# Nanobody replacements against a Rhizobium head-tail adaptor protein

The target is a head-tail adaptor protein from an unclassified Rhizobium.

Target sequence: MRTDTIDPGRMTARMELEMPVDMPDGQGGTSRAFAAAGALWTLIEPRVALIAERRDETVVDVEHDVWIRHRADIAPGMRFRKGTRLFAILSAFDPDETRRYLVCRCREARS

Starting nanobody, numbered sequentially along the chain: EVQLVESGGGLVQPGGSLRLSCAASGRTSSILSVGWFRQAPGQEREFVALITWSEGTTDYSDSAKGRFTISRDNAKNTVYLQMNSLKPEDTGVYFCAARLRGGVALSYWGQGTQVTVSS

Modelled complex:
Amino acid sequence: MRTDTIDPGRMTARMELEMPVDMPDGQGGTSRAFAAAGALWTLIEPRVALIAERRDETVVDVEHDVWIRHRADIAPGMRFRKGTRLFAILSAFDPDETRRYLVCRCREARS
Amino acid sequence: EVQLVESGGGLVQPGGSLRLSCAASGRTSSILSVGWFRQAPGQEREFVALITWSEGTTDYSDSAKGRFTISRDNAKNTVYLQMNSLKPEDTGVYFCAARLRGGVALSYWGQGTQVTVSS
Repeated sequence: MRTDTIDPGRMTARMELEMPVDMPDGQGGTSRAFAAAGALWTLIEPRVALIAERRDETVVDVEHDVWIRHRADIAPGMRFRKGTRLFAILSAFDPDETRRYLVCRCREARS
Repeated sequence: EVQLVESGGGLVQPGGSLRLSCAASGRTSSILSVGWFRQAPGQEREFVALITWSEGTTDYSDSAKGRFTISRDNAKNTVYLQMNSLKPEDTGVYFCAARLRGGVALSYWGQGTQVTVSS
């Protein structure tokens, strides 16, 4: 039996949700951009730093669990922004199936 | 697939109000969210407001907060944008866009309605 619970008062990180938008390009195709889709209060819990080598560079990716109030429109492909930091949403789930919260597993690429 | 048609644009003086409508038809039961965007000449489209279809959760850009209200009437398959205290910088073509079940992006666009705020 798990004894951990989320304290809503710990949702003190202000982030912007960004949604992908497929813009018509005027030539019969589309291009993808991201638009801010409002701000929300979150709890950011770091998980594990991932260190990888890409194109002869060392890249550090950090995974976070980002807790938000439940909403049905969150999906992989969206991202959170906090200033210059971007958190790609990899998955989201309702941790206790009560539709109160959503835990978004996110990856932040550090430059 | 879904079709979106905007209406309610026009010419208005600064400080005035307009109510835009975005009427949806087709596979409207698949709609997850609808957003309003605007585009001034020579500029990129910018986000104005978003509403989720089922829960009615709203989000606004900084420029829209306190002046604009997005709402929905799911029985009429219509999303509204009430715009108050309009300023000349609100001038542009206003588009609605929808995200459908099975996709992550706002991908289905209307053709837009012109809003002009000028004295």

All structures and binding changes here are computed predictions, not observations.

## Trial 1: L106A

If the binder carried L106A, would its predicted binding get stronger? No, it would weaken sharply, so the starting design stays.

L106, in CDR3, forms backbone hydrogen bonds with target P20 and D22, whereas the variant has no reliable pose. Alanine offers the same backbone groups, so leucine's hydrophobic bulk probably holds this pairing in place.

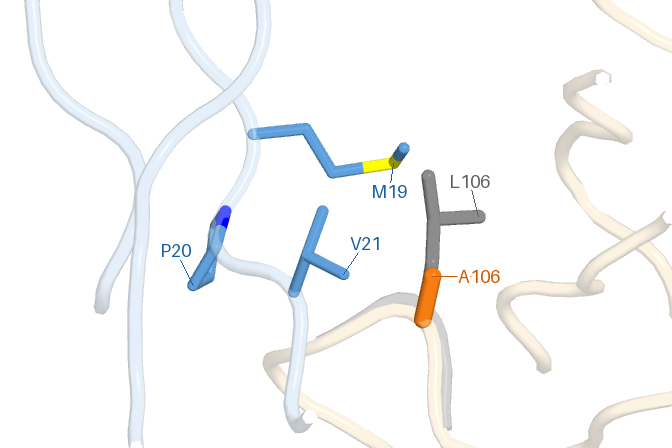
L106A beside target M19, P20 and V21, with the old side chain gray, the new one orange and target residues blue. The close-ups each come from a single predicted structure, whose polar contacts are dashed; the text follows the consensus of the predictions, so the two can differ.

## Trial 2: E55D and G103D

Is the variant with E55D and G103D a stronger or weaker predicted binder than the best design so far? Neither: it is about equivalent, and the pair is dropped.

In CDR2, E55 rests against target R71 and forms a salt bridge with target R99. The shorter aspartate makes no lasting contact, nor does either residue at CDR3 position 103. Binder V104 and S107 also lose some packing, and the contacts do not explain why these losses cost so little.

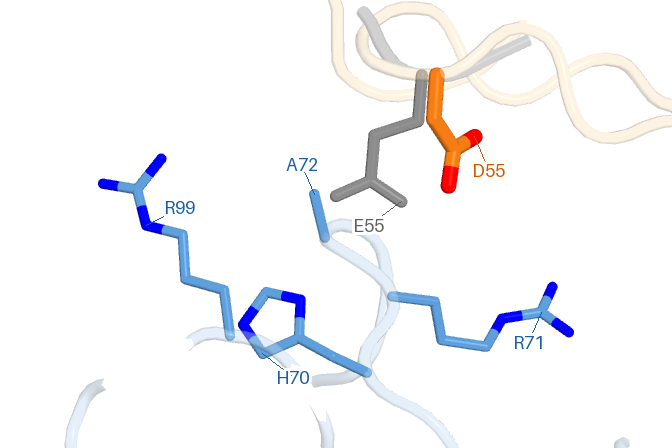
E55D near target R71, A72 and R99.

## Trial 3: L50W and V104Y

What do L50W and V104Y together do to complex formation? It is predicted to be strongly disfavoured, and both are discarded.

L50, in CDR2, grazes target M19, A37, R71 and D73, while V104, in CDR3, lies against target P20, G77 and M78. With both enlarged, no convincing pose emerges. Aromatic rings may crowd the interface, though either could be responsible.

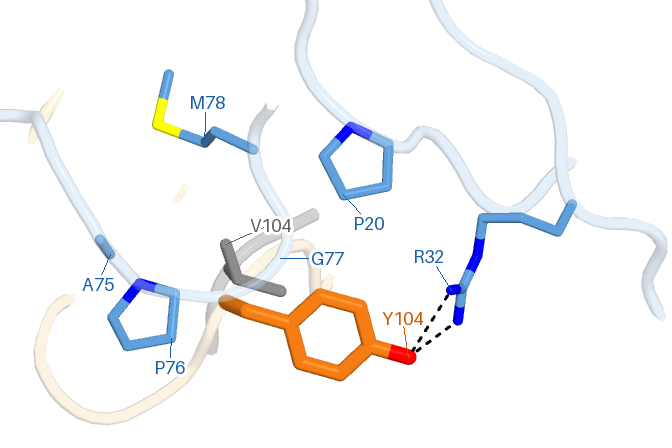
V104Y near target P20, G77 and M78.

## Trial 4: W53L

In which direction does W53L move predicted binding? Neither way to any real extent, so the starting design remains.

Neither tryptophan nor leucine at this CDR2 position touches the target consistently, which fits the lack of change.

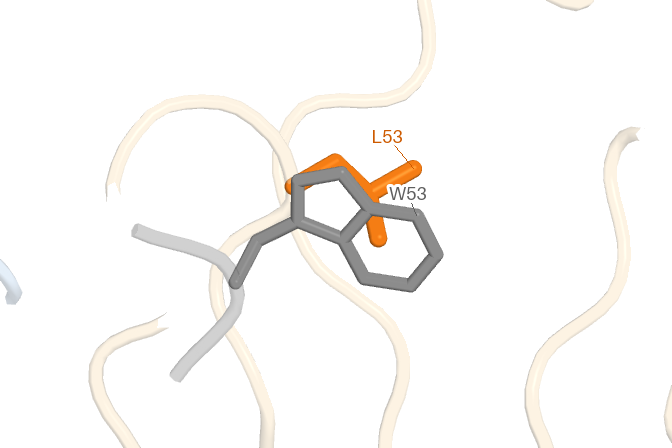
W53L, with no target residue close enough to draw.

## Trial 5: T52V and G103D

Would a variant with T52V and G103D lose its grip on the target? No, its grip is predicted to tighten, and it becomes the best design so far.

In CDR2, valine swaps threonine's hydroxyl for a methyl and still leans on target D73. Position 103 stays out of steady contact. Binder L32 now meets D73, and E55 gains packing and a hydrogen bond to the backbone of target A72, although V104 leaves target M78. CDR2 may sit more snugly, but this trial cannot credit either replacement alone.

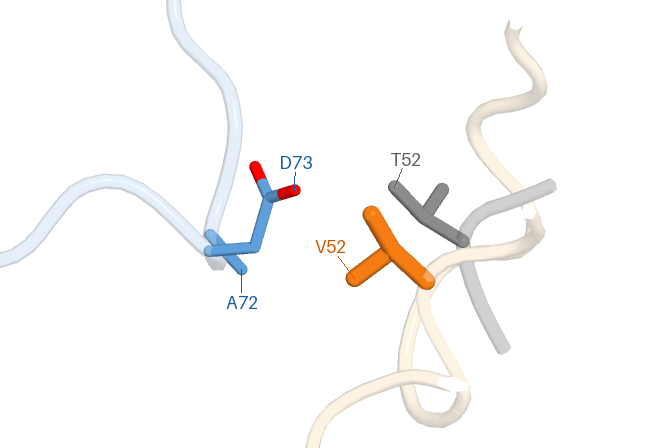
T52V beside target A72 and D73.

## Trial 6: V52H

How would binding shift if the binder took on V52H? It is predicted to weaken, so V52 stays.

Histidine keeps the contact with target D73 and adds a hydrogen bond to it. However, binder L32 loses D73, and framework F47 trades target A37 for A35. The larger ring seems to nudge the binder out of position, outweighing the new bond.

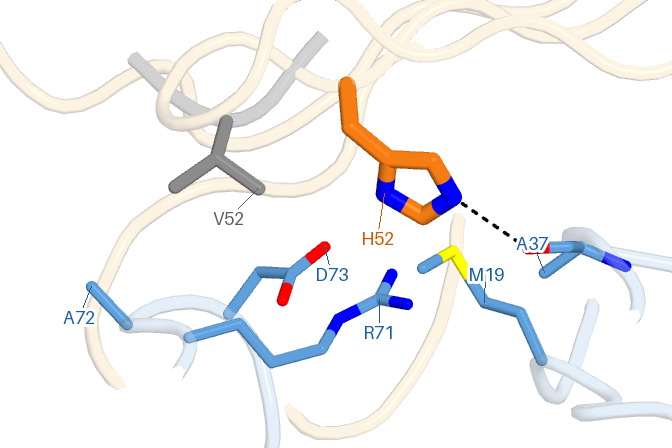
V52H near target R71, A72 and D73.

## Trial 7: S54G and A105G

Would S54G and A105G strengthen binding? No, binding is predicted to fall steeply, and neither is kept.

S54, in CDR2, only brushes target A72, while A105, in CDR3, nestles against target P20, V21 and R32. The variant finds no dependable pose. Glycines remove side chains and loosen loops, but the two effects cannot be separated here.

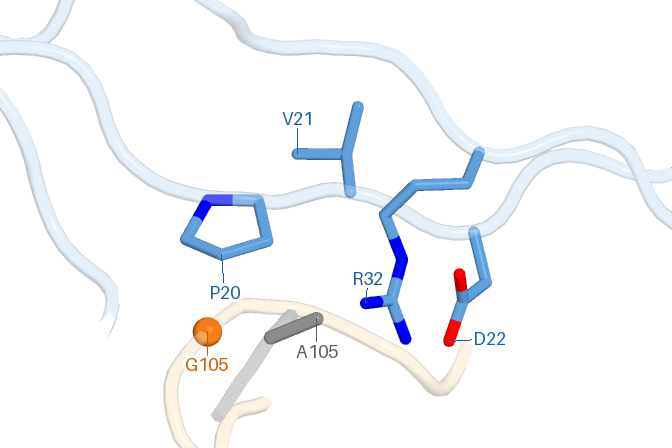
A105G near target P20, V21 and R32.

## Trial 8: V52H and R99L

Do V52H and R99L make a stronger or a weaker binder? A much weaker one is predicted, and the pair is rejected.

V52 rests on target D73, and the binder's R99, in CDR3, hydrogen-bonds to that residue's backbone. The variant cannot be placed reliably. Since V52H alone cost less, removing the arginine probably adds to the damage: leucine's side chain cannot donate a hydrogen bond.

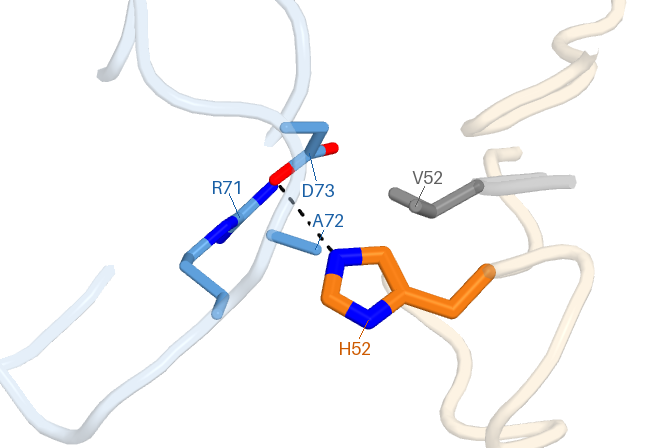
V52H beside target R71, A72 and D73.

## Trial 9: S107P

How does S107P affect complex formation? The prediction strongly disfavours it, so serine stays.

S107, in CDR3, touches and hydrogen-bonds to target D22. With proline, no trustworthy pose is found. Its ring restricts the backbone and may distort the pairing of neighbouring L106 with the target strand.

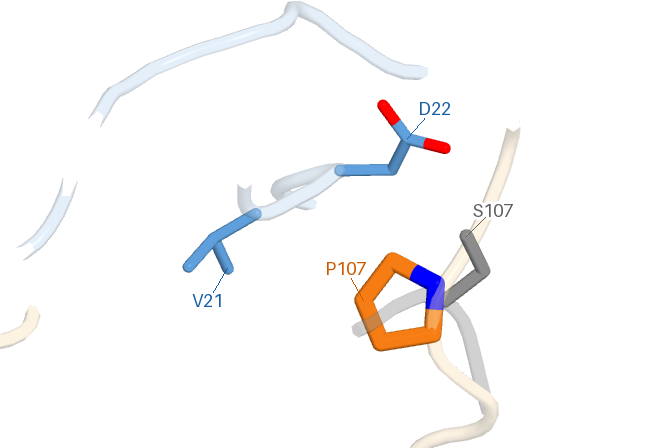
S107P near target V21 and D22, with the variant laid onto the earlier design's pose.

## Trial 10: V104A

Which way does predicted binding move with V104A? Downward, so V104 is retained.

Valine now only skims target P20, R32, P76 and G77, and alanine skims P20, P76 and M78. Elsewhere, binder L32 loses target D73, F37 loses A35, and E55 loses its hydrogen bond to A72. Even a lightly touching valine may help seat the binder.

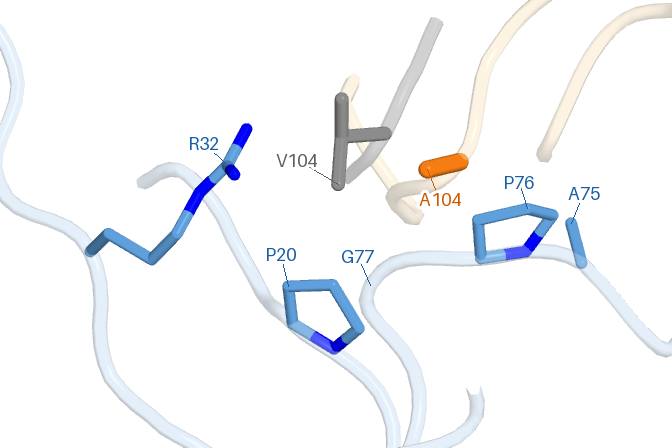
V104A near target P20, R32, P76 and G77.

## Trial 11: E55P

Would E55P loosen the binder's grip? Yes, a looser grip is predicted, and it is not adopted.

E55 lies against target R71 and A72 and hydrogen-bonds to the A72 backbone. Proline keeps none of this, and binder L32 and A105 lose target D73 and R32, respectively. A rigid, nonpolar residue appears ill suited to meeting this loop's backbone.

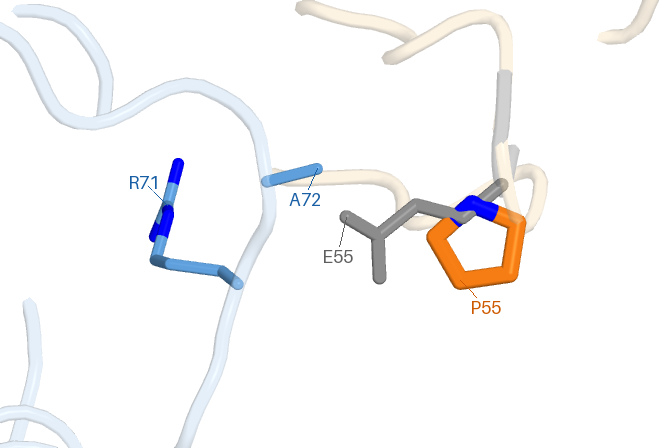
E55P beside target R71 and A72.

## Trial 12: E55D

How would binding shift with E55D alone? It is predicted to strengthen, giving a new best design so far.

Aspartate keeps glutamate's packing and hydrogen bond at target A72, while the contact with R71 passes to binder T57. The shorter side chain may let CDR2 settle closer. This variant differs from that of trial 2 only by V52, suggesting that the valine helps D55 engage.

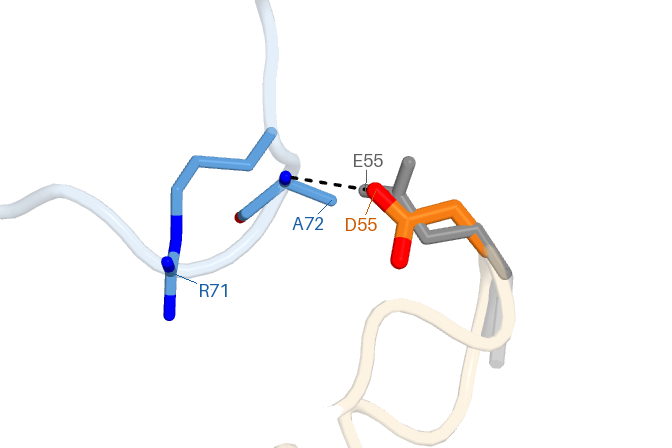
E55D beside target R71 and A72.

## Trial 13: S107N

Would S107N make predicted binding stronger? No, it would stay about the same, and S107 is kept.

Asparagine still touches target D22 but lacks serine's hydrogen bond. That bond therefore seems dispensable if a fairly compact residue fills the space.

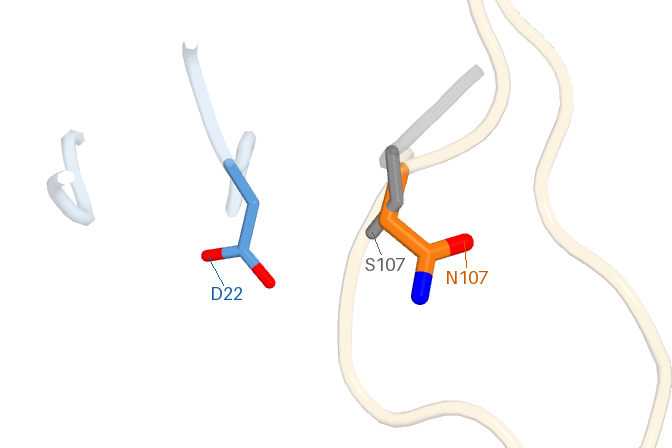
S107N beside target D22.

## Trial 14: W53L

Is the W53L variant now a stronger or weaker binder than the best design so far? It is predicted to be stronger, and it is carried forward.

Neither residue makes steady contact with the target, and binder V52 loses a contact with target A72, so the contacts do not explain the gain. The same replacement was neutral in trial 4, suggesting that its effect depends on the changes made since.

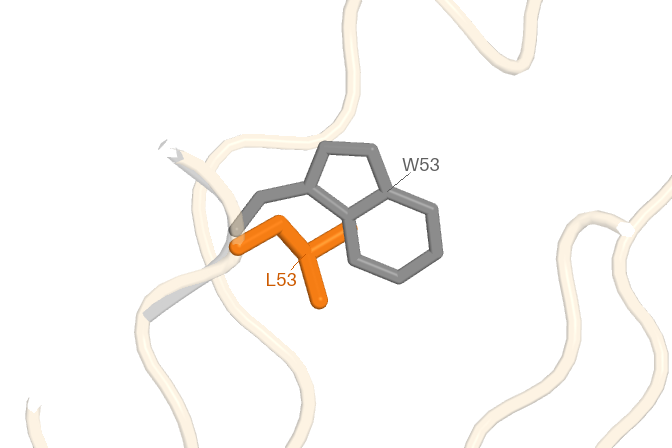
W53L, with no target residue near enough to be shown.

## Trial 15: S107Y

What does S107Y do to complex formation? It is predicted to hinder it severely, so the replacement is set aside.

Serine sits against target D22 and hydrogen-bonds to it, while tyrosine yields no credible pose. Since asparagine is tolerated without that bond, the ring's bulk is the likelier problem.

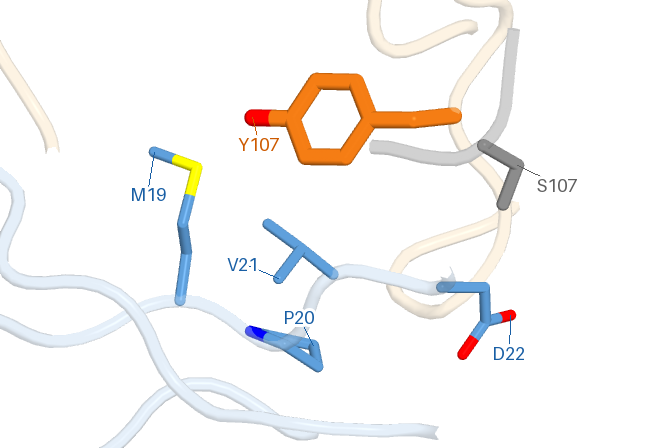
S107Y near target M19, P20, V21 and D22.

## Trial 16: V52I

In which direction does V52I send predicted binding? Sharply downward, so valine remains.

Isoleucine still rests on target D73, but binder L50 loses target M19, T57 loses R71, and D55 loses its hydrogen bond to A72. One extra carbon appears enough to lever CDR2 away.

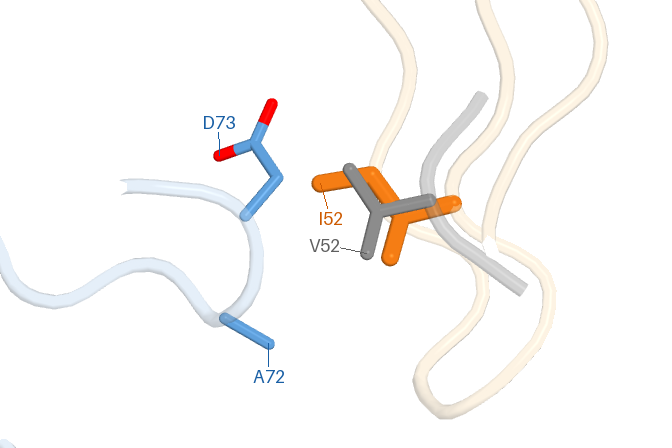
V52I beside target A72 and D73.

## What this target wants from a binder

The best design overall, from trial 14, carries T52V, W53L, E55D and G103D. It is predicted to bind far better than the start, through a confidently modelled interface.

Final sequence: EVQLVESGGGLVQPGGSLRLSCAASGRTSSILSVGWFRQAPGQEREFVALIVLSDGTTDYSDSAKGRFTISRDNAKNTVYLQMNSLKPEDTGVYFCAARLRGDVALSYWGQGTQVTVSS

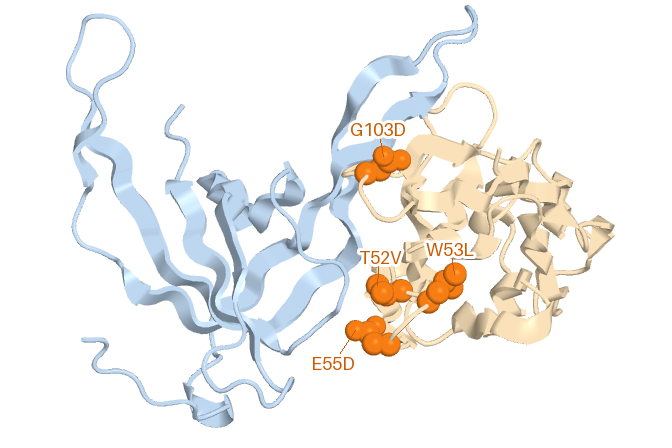
The final complex, with the target pale blue, the binder pale orange and side chains that differ from the start as orange spheres.

Along the target's M19 to P24 strand, the predictions favor backbone pairing supported by hydrophobic packing. Binder L106 pairs with target P20 and D22 and covers M19 and V21. It is flanked by modest side chains: valine at 104, alanine at 105, and serine or asparagine at 107. Framework F37, R45, F47 and W109, never varied here, cover this strand and target A35 to A37.

At the target's R71 to D73 loop, the predictions favor a close fit: valine at binder position 52, aspartate at 55 bonding to the A72 backbone, and probably arginine at 99 bonding to the D73 backbone. Binder D59 adds a salt bridge to target R71. Leucine at 53 helps only in the later design, and D103 has no demonstrated benefit of its own.

The predictions argue against larger residues at binder position 52, proline at 55 or 107, tyrosine at 107, and alanine at 104 or 106. Paired aromatics at 50 and 104 and paired glycines at 54 and 105 also fare poorly. Overall, fit appears to matter more than an added hydrogen bond.